The target is the lipoprotein-releasing system ATP-binding protein LolD, from Pseudomonadota.

Target sequence: MSNLIECRQVSYHYNSGKVETPVLEALNLSISSGESIAILGQSGCGKSTLLNLLGGMSQPSKGEVHLNGANLGKLSEDKITELRAQHLGFVYQFHHLLKDFSALDNVAMPLLIRGDDKQAALTSAGELLSKVGLQDRLDHRPAELSGGERQRVAIARALITQPSCLLADEPTGNLDARNAADVLGLMIELNQAQNSALVMVTHDKKIAQKMQRILILENGQLSES

Starting nanobody, numbered sequentially along the chain: DVQLVESGGGLVQAGGSLGLSCAASGTISKNYLMGWYRQAPGKQREMVATSFGGYLIKYADSAKGRFTISRDNAKNTVYLQMNSLKPEDTAVYYCNYEAIDQIAFPKEYWGQGTQVTVSS

Co-folded model of the target and the binder:
């Protein structure tokens, strides 16, 4: 199986004034097509930092991150943005939906950014929103949706481009247990139907156990569970 | 960073018109929202009109039919044409810019505001 995302000796530190704060130290990781991986760790251990590096939203301080064979450190920001739009979907704990736009508009946005025809994008967004159980909520703005409904919109937005990999940062962390289970199951089911890889960062062991691989992030390093 | 420069506010009689302009400069994202919000004394800031490129345009109910947002993408500038102005439209009008190239952490910027006063 080919590697979709690969970290090669990746280190990362924050700079705060003149102080460097190490977060990740010489980390190696390979993610294959169709694979599901949980990265389990305590709050503040660098889970979100690692996910951002995998998504090309920041660059490592040392080492390399490769996406679909391309070393992100050798590419311009424009090229990295193209690869993200082509290959990656993102789901976050705090959905980051555009507050003044409907559920339909929010889900269509990645297709519009990609340059698709507006009517085709809205049609595809409506179909996907129906699959997540929101056929009667297309014209609702985020404020008119429940927390679980907003997260379903965010999942649809992340998957509308049919990405090669879905990157999820605590995707149900802001939901009660019943909604979290329903939303998580929906996300996994839709992602599997697209044969997409899934990388989820979480602090919850029960959620992590739903993935094929569980990795522990501790003291800036990954280990197998 | 993004800097926003607003212009066009002022005093006008009810029924009159004003045009607002906002130019964005600095590190401009490939994909961004630009629009207009307003805040009357003692009230919360509310959306008036916003746009994403030439694709999506949204108006508040209070603005529909009277206000028109338009955009010059080459100049990263957004305009608000306000017609049939009412005293209730009196507020500080703020330009808003939101980068959406990076879904993870959208970055939002606000102008300093321009006063629009509609006399009866």
């Amino acid at each position: 199986m080919s590697n979709l995302i690969e970290c090669r000796q990746v280190s990362y530190h924050y700079n705060s004034g003149k102080v460097e704060t190490p977060v990740l130290e010489a980390l190696n990781l390979s993610i294959s097509s169709g694979e599901s991986i949980a990265i389990l760790g305590q709050s503040g251990c660098g889970k979100s930092t690692l996910l951002n590096l995998l998504g090309g939203m920041s660059q490592p301080s040392k080492g390399e991150v490769h996406l679909n064979g391309a070393n992100l450190g050798k590419l311009s920001e424009d090229k990295i943005t193209e690869l993200r739009a082509q290959h990656l979907g993102f789901v976050y704990q705090f959905h980051h939906l555009l507050k003044d736009f409907s559920a339909l508009d929010n889900v269509a946005m990645p297709l519009l950014i990609r340059g698709d025809d507006k009517q085709a994008a809205l049609t595809s967004a409506g179909e996907l929103l129906s699959k997540v159980g929101l056929q009667d909520r297309l014209d609702h703005r985020p404020a008119e949706l429940s927390g679980g409904e907003r997260q379903r919109v965010a999942i649809a937005r992340a998957l509308i481009t049919q990405p090669s990999c879905l990157l999820a940062d605590e995707p149900t962390g802001n939901l009660d247990a019943r909604n979290a289970a329903d939303v998580l199951g929906l996300m996994i089911e839709l992602n599997q139907a697209q044969n997409s890889a899934l990388v989820m960062v979480t602090h919850d062991k029960k959620i992590a156990q739903k993935m094929q691989r569980i990795l522990i992030l501790e003291n800036g390093q990954l280990s197998e569970s | 960073d993004v800097q926003l420069v607003e212009s066009g506010g002022g005093l006008v009689q009810a029924g009159g018109s004003l045009g607002l302009s906002c130019a964005a400069s600095g590190t401009i994202s490939k994909n961004y929202l630009m629009g207009w919000y307003r805040q009357a004394p003692g009230k919360q800031r509310e959306m008036v009109a916003t746009s994403f490129g030439g694709y999506l345009i949204k108006y508040a109910d209070s603005a529909k039919g009277r206000f028109t947002i338009s955009r010059d993408n080459a100049k990263n500038t957004v305009y608000l044409q306000m017609n049939s102005l009412k005293p209730e439209d009196t507020a500080v009008y703020y330009c808003n810019y939101e980068a959406i190239d990076q879904i993870a952490f959208p970055k939002e910027y606000w102008g300093q505001g321009t006063q629009v006063t509609v006399s009866s």

All structures and binding outcomes here are model predictions, and experiments might show otherwise.

## Variant 1: positions 50, 52 and 103

The binder received leucine in place of Thr50, tyrosine in place of Phe52 and tryptophan in place of Ile103. On the target, Thr50 had touched Phe101, Phe52 had met Met109 and Ile113, and Ile103 had grazed Tyr92. Predicted engagement faded. Trp103 leaned on target Tyr92, but Tyr52 traded target Ile113 for Leu98. No single replacement could be blamed.

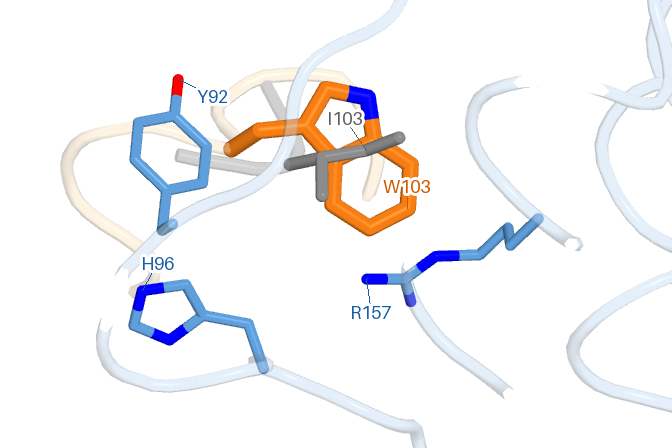
Tryptophan (orange) in place of binder Ile103 (gray), with target Tyr92, His96 and Arg157 (blue). These views use one predicted model apiece and draw its polar contacts as dashes; some don't hold up in repeat predictions, and the text doesn't count them.

## Variant 2: position 103

Leucine went in place of Ile103, the CDR3 residue skimming target Tyr92. This shifted predicted binding favorably, and the variant became the working design. Leu103 reached target Met109, Pro110, Ile113 and Arg157. Leucine is the same size as isoleucine but branches farther from the backbone, a shape that probably suited this largely nonpolar patch.

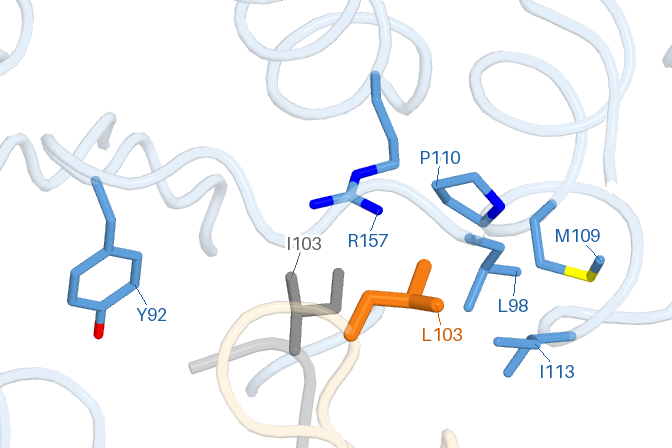
Leucine in place of binder Ile103, with target Met109, Pro110, Ile113 and Arg157.

## Variant 3: position 102

With serine in place of binder Gln102, which had rested against target Met57, the modelled complex formed about as readily. Serine only brushed Met57, suggesting that this contact mattered little. The working design kept glutamine.

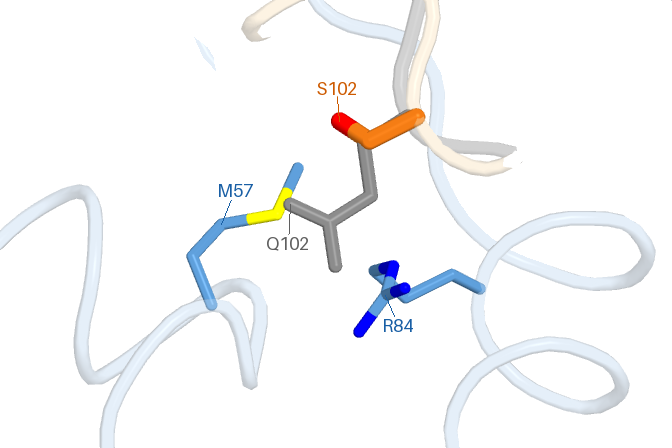
Serine in place of binder Gln102, with target Met57 and Arg84.

## Variant 4: positions 55, 100 and 103

This variant carried tryptophan in place of Tyr55, tyrosine in place of Ile100 and isoleucine in place of Leu103. Tyr55 had made a backbone hydrogen bond to target Lys118, while the other two shared target Met109 and Ile113. It was predicted to be the weaker binder. Ile103 left that patch for target Arg84, Phe90 and Tyr92. Undoing the earlier leucine replacement plausibly hurt, although the new aromatics may have contributed.

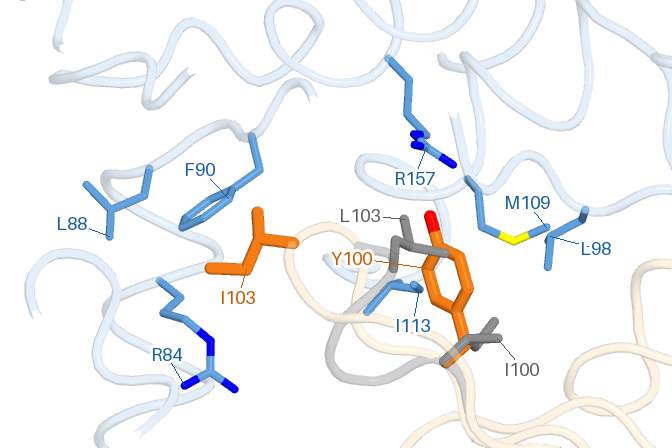
Isoleucine in place of binder Leu103 and tyrosine in place of Ile100, with the old binder overlaid on the new pose near target Arg84, Phe90, Met109 and Ile113.

## Variant 5: positions 55, 104 and 106

The binder took leucine in place of Tyr55, glutamate in place of Ala104 and glutamine in place of Pro106. On the target, Tyr55 had bonded to Lys118, Ala104 had contacted Tyr92 and His96, and Pro106 had touched His96. Together the replacements boosted predicted binding and were carried forward.

Glu104 added target Phe90, while Gln106 hydrogen-bonded to the backbone of target His96 and lay against Leu98. Leu55 kept the backbone bond to Lys118. The longer CDR3 side chains may have supplied the gain, but neither was tested alone.

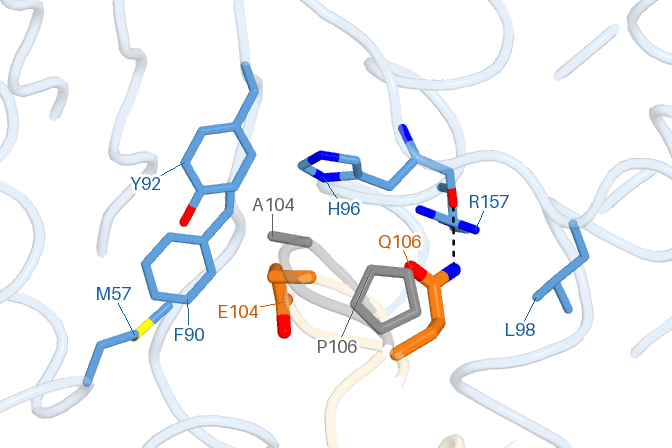
Glutamate in place of binder Ala104 and glutamine in place of Pro106, with target Phe90, Tyr92, His96 and Leu98.

## Variant 6: positions 31, 105 and 108

Glutamate went in place of binder Asn31, tyrosine in place of Phe105 and asparagine in place of Glu108. The originals had contacted target Ile113, Met57 and Lys99, respectively. The combination greatly weakened predicted affinity. The Lys99 salt bridge vanished, Tyr105 found no lasting partner, and Leu103 lost target Leu98, Met109 and Pro110. These losses, or the charge of Glu31 beside nonpolar Ile113, could explain the drop.

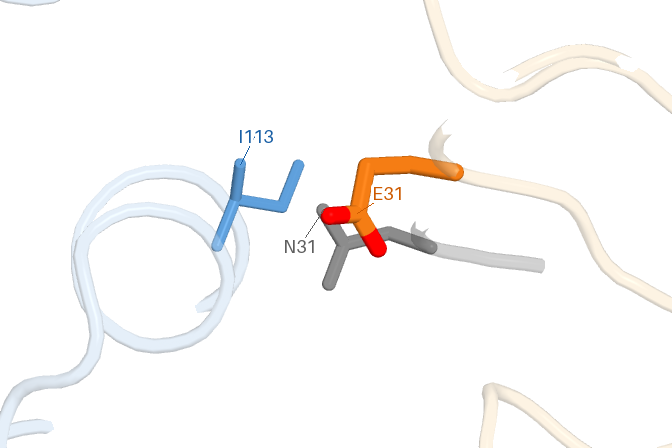
Glutamate in place of binder Asn31, with target Ile113.

## Variant 7: position 52

Isoleucine went in place of CDR2's Phe52, which had spanned target Met109, Leu112 and Ile113. Modelled engagement declined. Ile52 kept Met109 and gained target Phe101 but lost the other two, and the binder's backbone bond to target Lys118 disappeared. The broad phenyl ring probably covered this hydrophobic surface better.

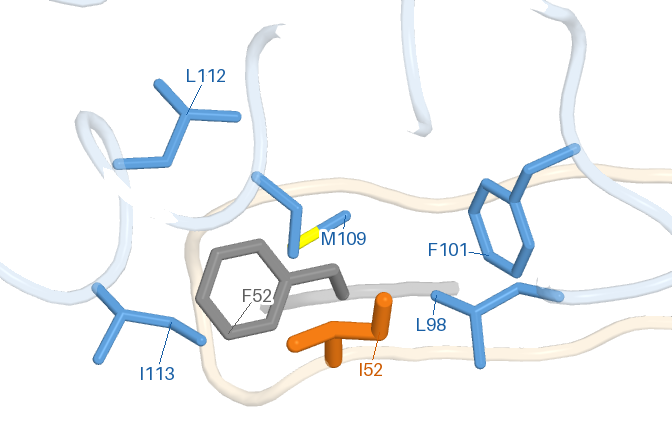
Isoleucine in place of binder Phe52, with target Phe101, Met109, Leu112 and Ile113.

## Variant 8: positions 59, 100 and 101

The binder received tryptophan in place of Tyr59, valine in place of Ile100 and threonine in place of Asp101. Tyr59 had lacked a stable target contact, Ile100 had touched target Met109 and Ile113, and Asp101 had grazed target Thr81. Predicted binding shifted sharply for the worse. Val100 reached only target Leu98, Trp59 and Thr101 held no contacts, and Leu103 lost target Leu98 and Met109. Thinner coverage around Met109 was a plausible cause.

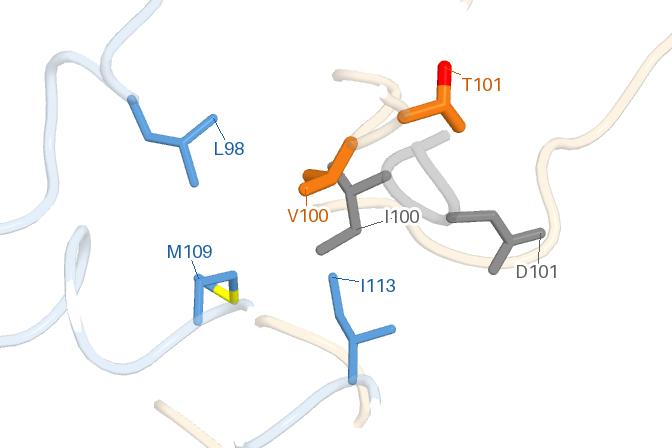
Valine in place of binder Ile100 and threonine in place of Asp101, with target Leu98, Met109 and Ile113.

## Variant 9: position 105

With glutamine in place of binder Phe105, which had lain against target Met57, the complex was predicted to form about as readily. Glutamine maintained that contact, so a ring seemed unnecessary here. The working design retained phenylalanine.

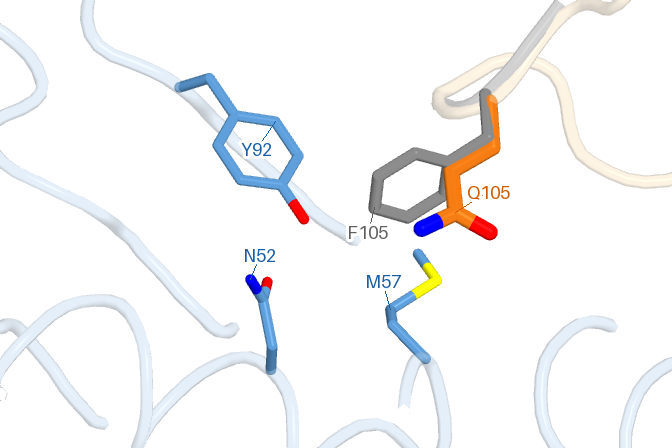
Glutamine in place of binder Phe105, with target Asn52, Met57 and Tyr92.

## Variant 10: positions 98, 102 and 104

This variant had isoleucine in place of Glu98, serine in place of Gln102 and methionine in place of Glu104. On the target, Glu98 had brushed Leu98, Gln102 had hydrogen-bonded to Arg84, and Glu104 had contacted Phe90, Tyr92 and His96. It was the stronger predicted binder and became the working design.

Met104 settled against target Leu98, Met109, Pro110 and Arg157, while Leu103 moved to target Met57, Leu88 and Gly89. Ser102 met target Ala85, and Ile98 made no persistent contact. Flexible, nonpolar methionine may have taken over the patch and freed leucine to cover more surface, though its effect was not isolated.

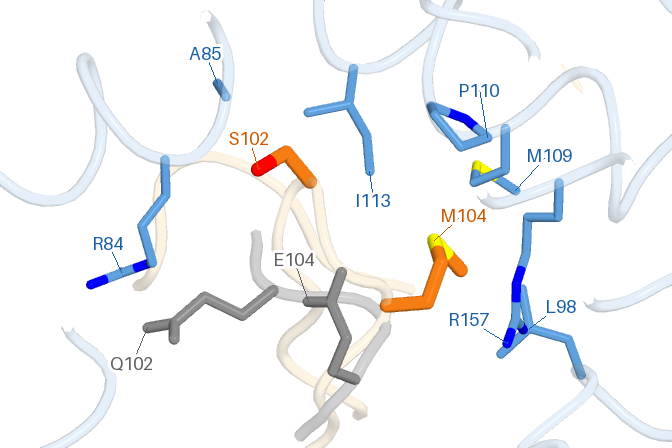
Methionine in place of binder Glu104 and serine in place of Gln102, with target Ala85, Leu98, Met109, Pro110 and Arg157.

## Variant 11: position 55

Glutamine went in place of binder Leu55, which had a backbone hydrogen bond to target Lys118. This left predicted binding essentially as it was, and leucine stayed. The bond persisted, consistent with an interaction that needed no particular side chain.

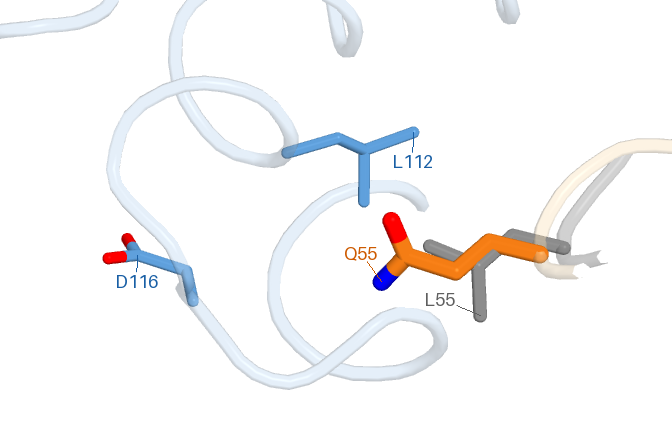
Glutamine in place of binder Leu55, with target Leu112 and Asp116.

## Variant 12: position 58

Tyrosine went in place of binder Lys58, which had touched target Phe101 and formed a salt bridge with Asp105. Computed affinity was about unchanged, and lysine stayed. Tyrosine kept the Phe101 contact and hydrogen-bonded to target Ser102 and Asp105, apparently offsetting the lost charge pair.

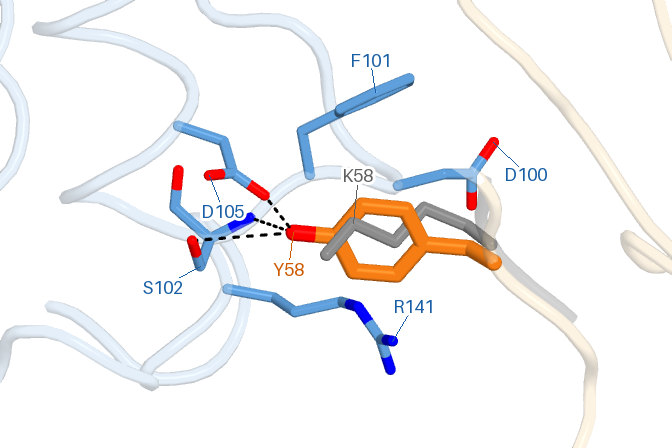
Tyrosine in place of binder Lys58, with target Phe101, Ser102 and Asp105.

## Variant 13: positions 50, 55 and 101

The binder took isoleucine in place of Thr50, asparagine in place of Leu55 and glutamate in place of Asp101. On the target, Thr50 had touched Phe101, Leu55 had bonded to Lys118, and Asp101 had skimmed Arg84 and Ile113. Predicted engagement weakened. Ile50 and Asn55 kept their partners, but Glu101 had none, and binder Ser102 and Leu103 lost target Ala85 and Leu88, respectively. CDR3 may have sat less snugly.

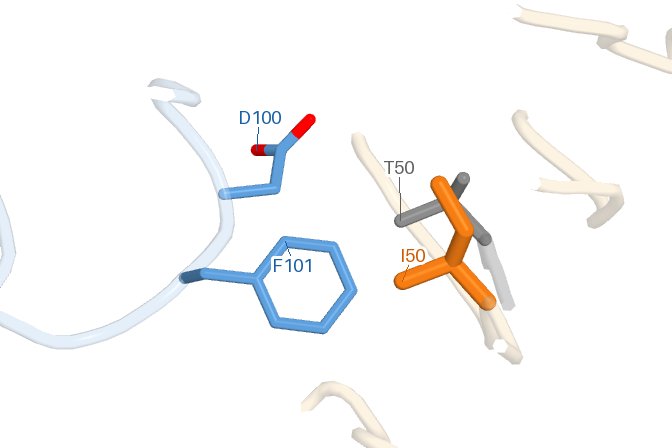
Isoleucine in place of binder Thr50, with target Asp100 and Phe101.

## Variant 14: positions 50, 55 and 100

Tryptophan went in place of binder Thr50, methionine in place of Leu55 and arginine in place of Ile100. Their target partners had been Phe101, Lys118, and the Met109 and Ile113 pair, respectively. The predicted shift in binding was large and unfavorable. Arg100 retained only Ile113, and hydrogen bonds to target Tyr92, His96 and Lys118 disappeared. Charge on a hydrophobic patch, or crowding by Trp50, may have unsettled the interface.

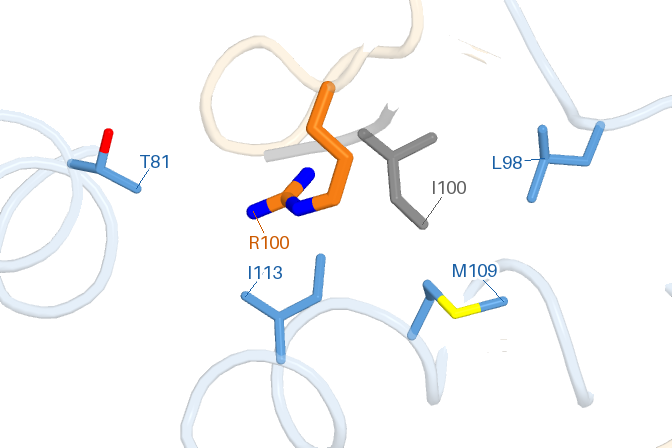
Arginine in place of binder Ile100, with target Thr81, Leu98, Met109 and Ile113.

## What the predictions favored

Variant 10 was the best design overall, with far better predicted binding than the start and a confidently modelled interface.

Final sequence: DVQLVESGGGLVQAGGSLGLSCAASGTISKNYLMGWYRQAPGKQREMVATSFGGLLIKYADSAKGRFTISRDNAKNTVYLQMNSLKPEDTAVYYCNYIAIDSLMFQKEYWGQGTQVTVSS

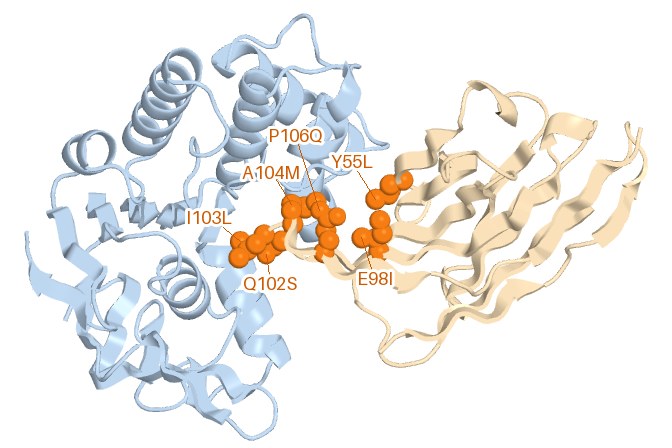
The final complex, with the target pale blue, the binder pale orange and side chains that differ from the start as orange spheres.

The predictions favored nonpolar coverage of target Leu98, Met109, Pro110 and Ile113, supplied by an aromatic Phe52 alongside Ile100 and Met104 on the binder. Leucine was preferred at binder position 103, and it ended up beside target Met57, Leu88 and Phe90. Of these choices, only Phe52 and Leu103 were supported by single replacements.

Around that core, binder Tyr37 bonded to target Asp100, Gln106 to the backbone of target His96, and either lysine or tyrosine at position 58 to target Asp105. Binder positions 55 and 105 tolerated glutamine, and 102 tolerated serine.

The predictions argued against isoleucine at binder positions 52 and 103. Less certainly, since these changes came in combinations, they disfavored enlarging Thr50, replacing Ile100 or Asp101, and putting charge against target Ile113.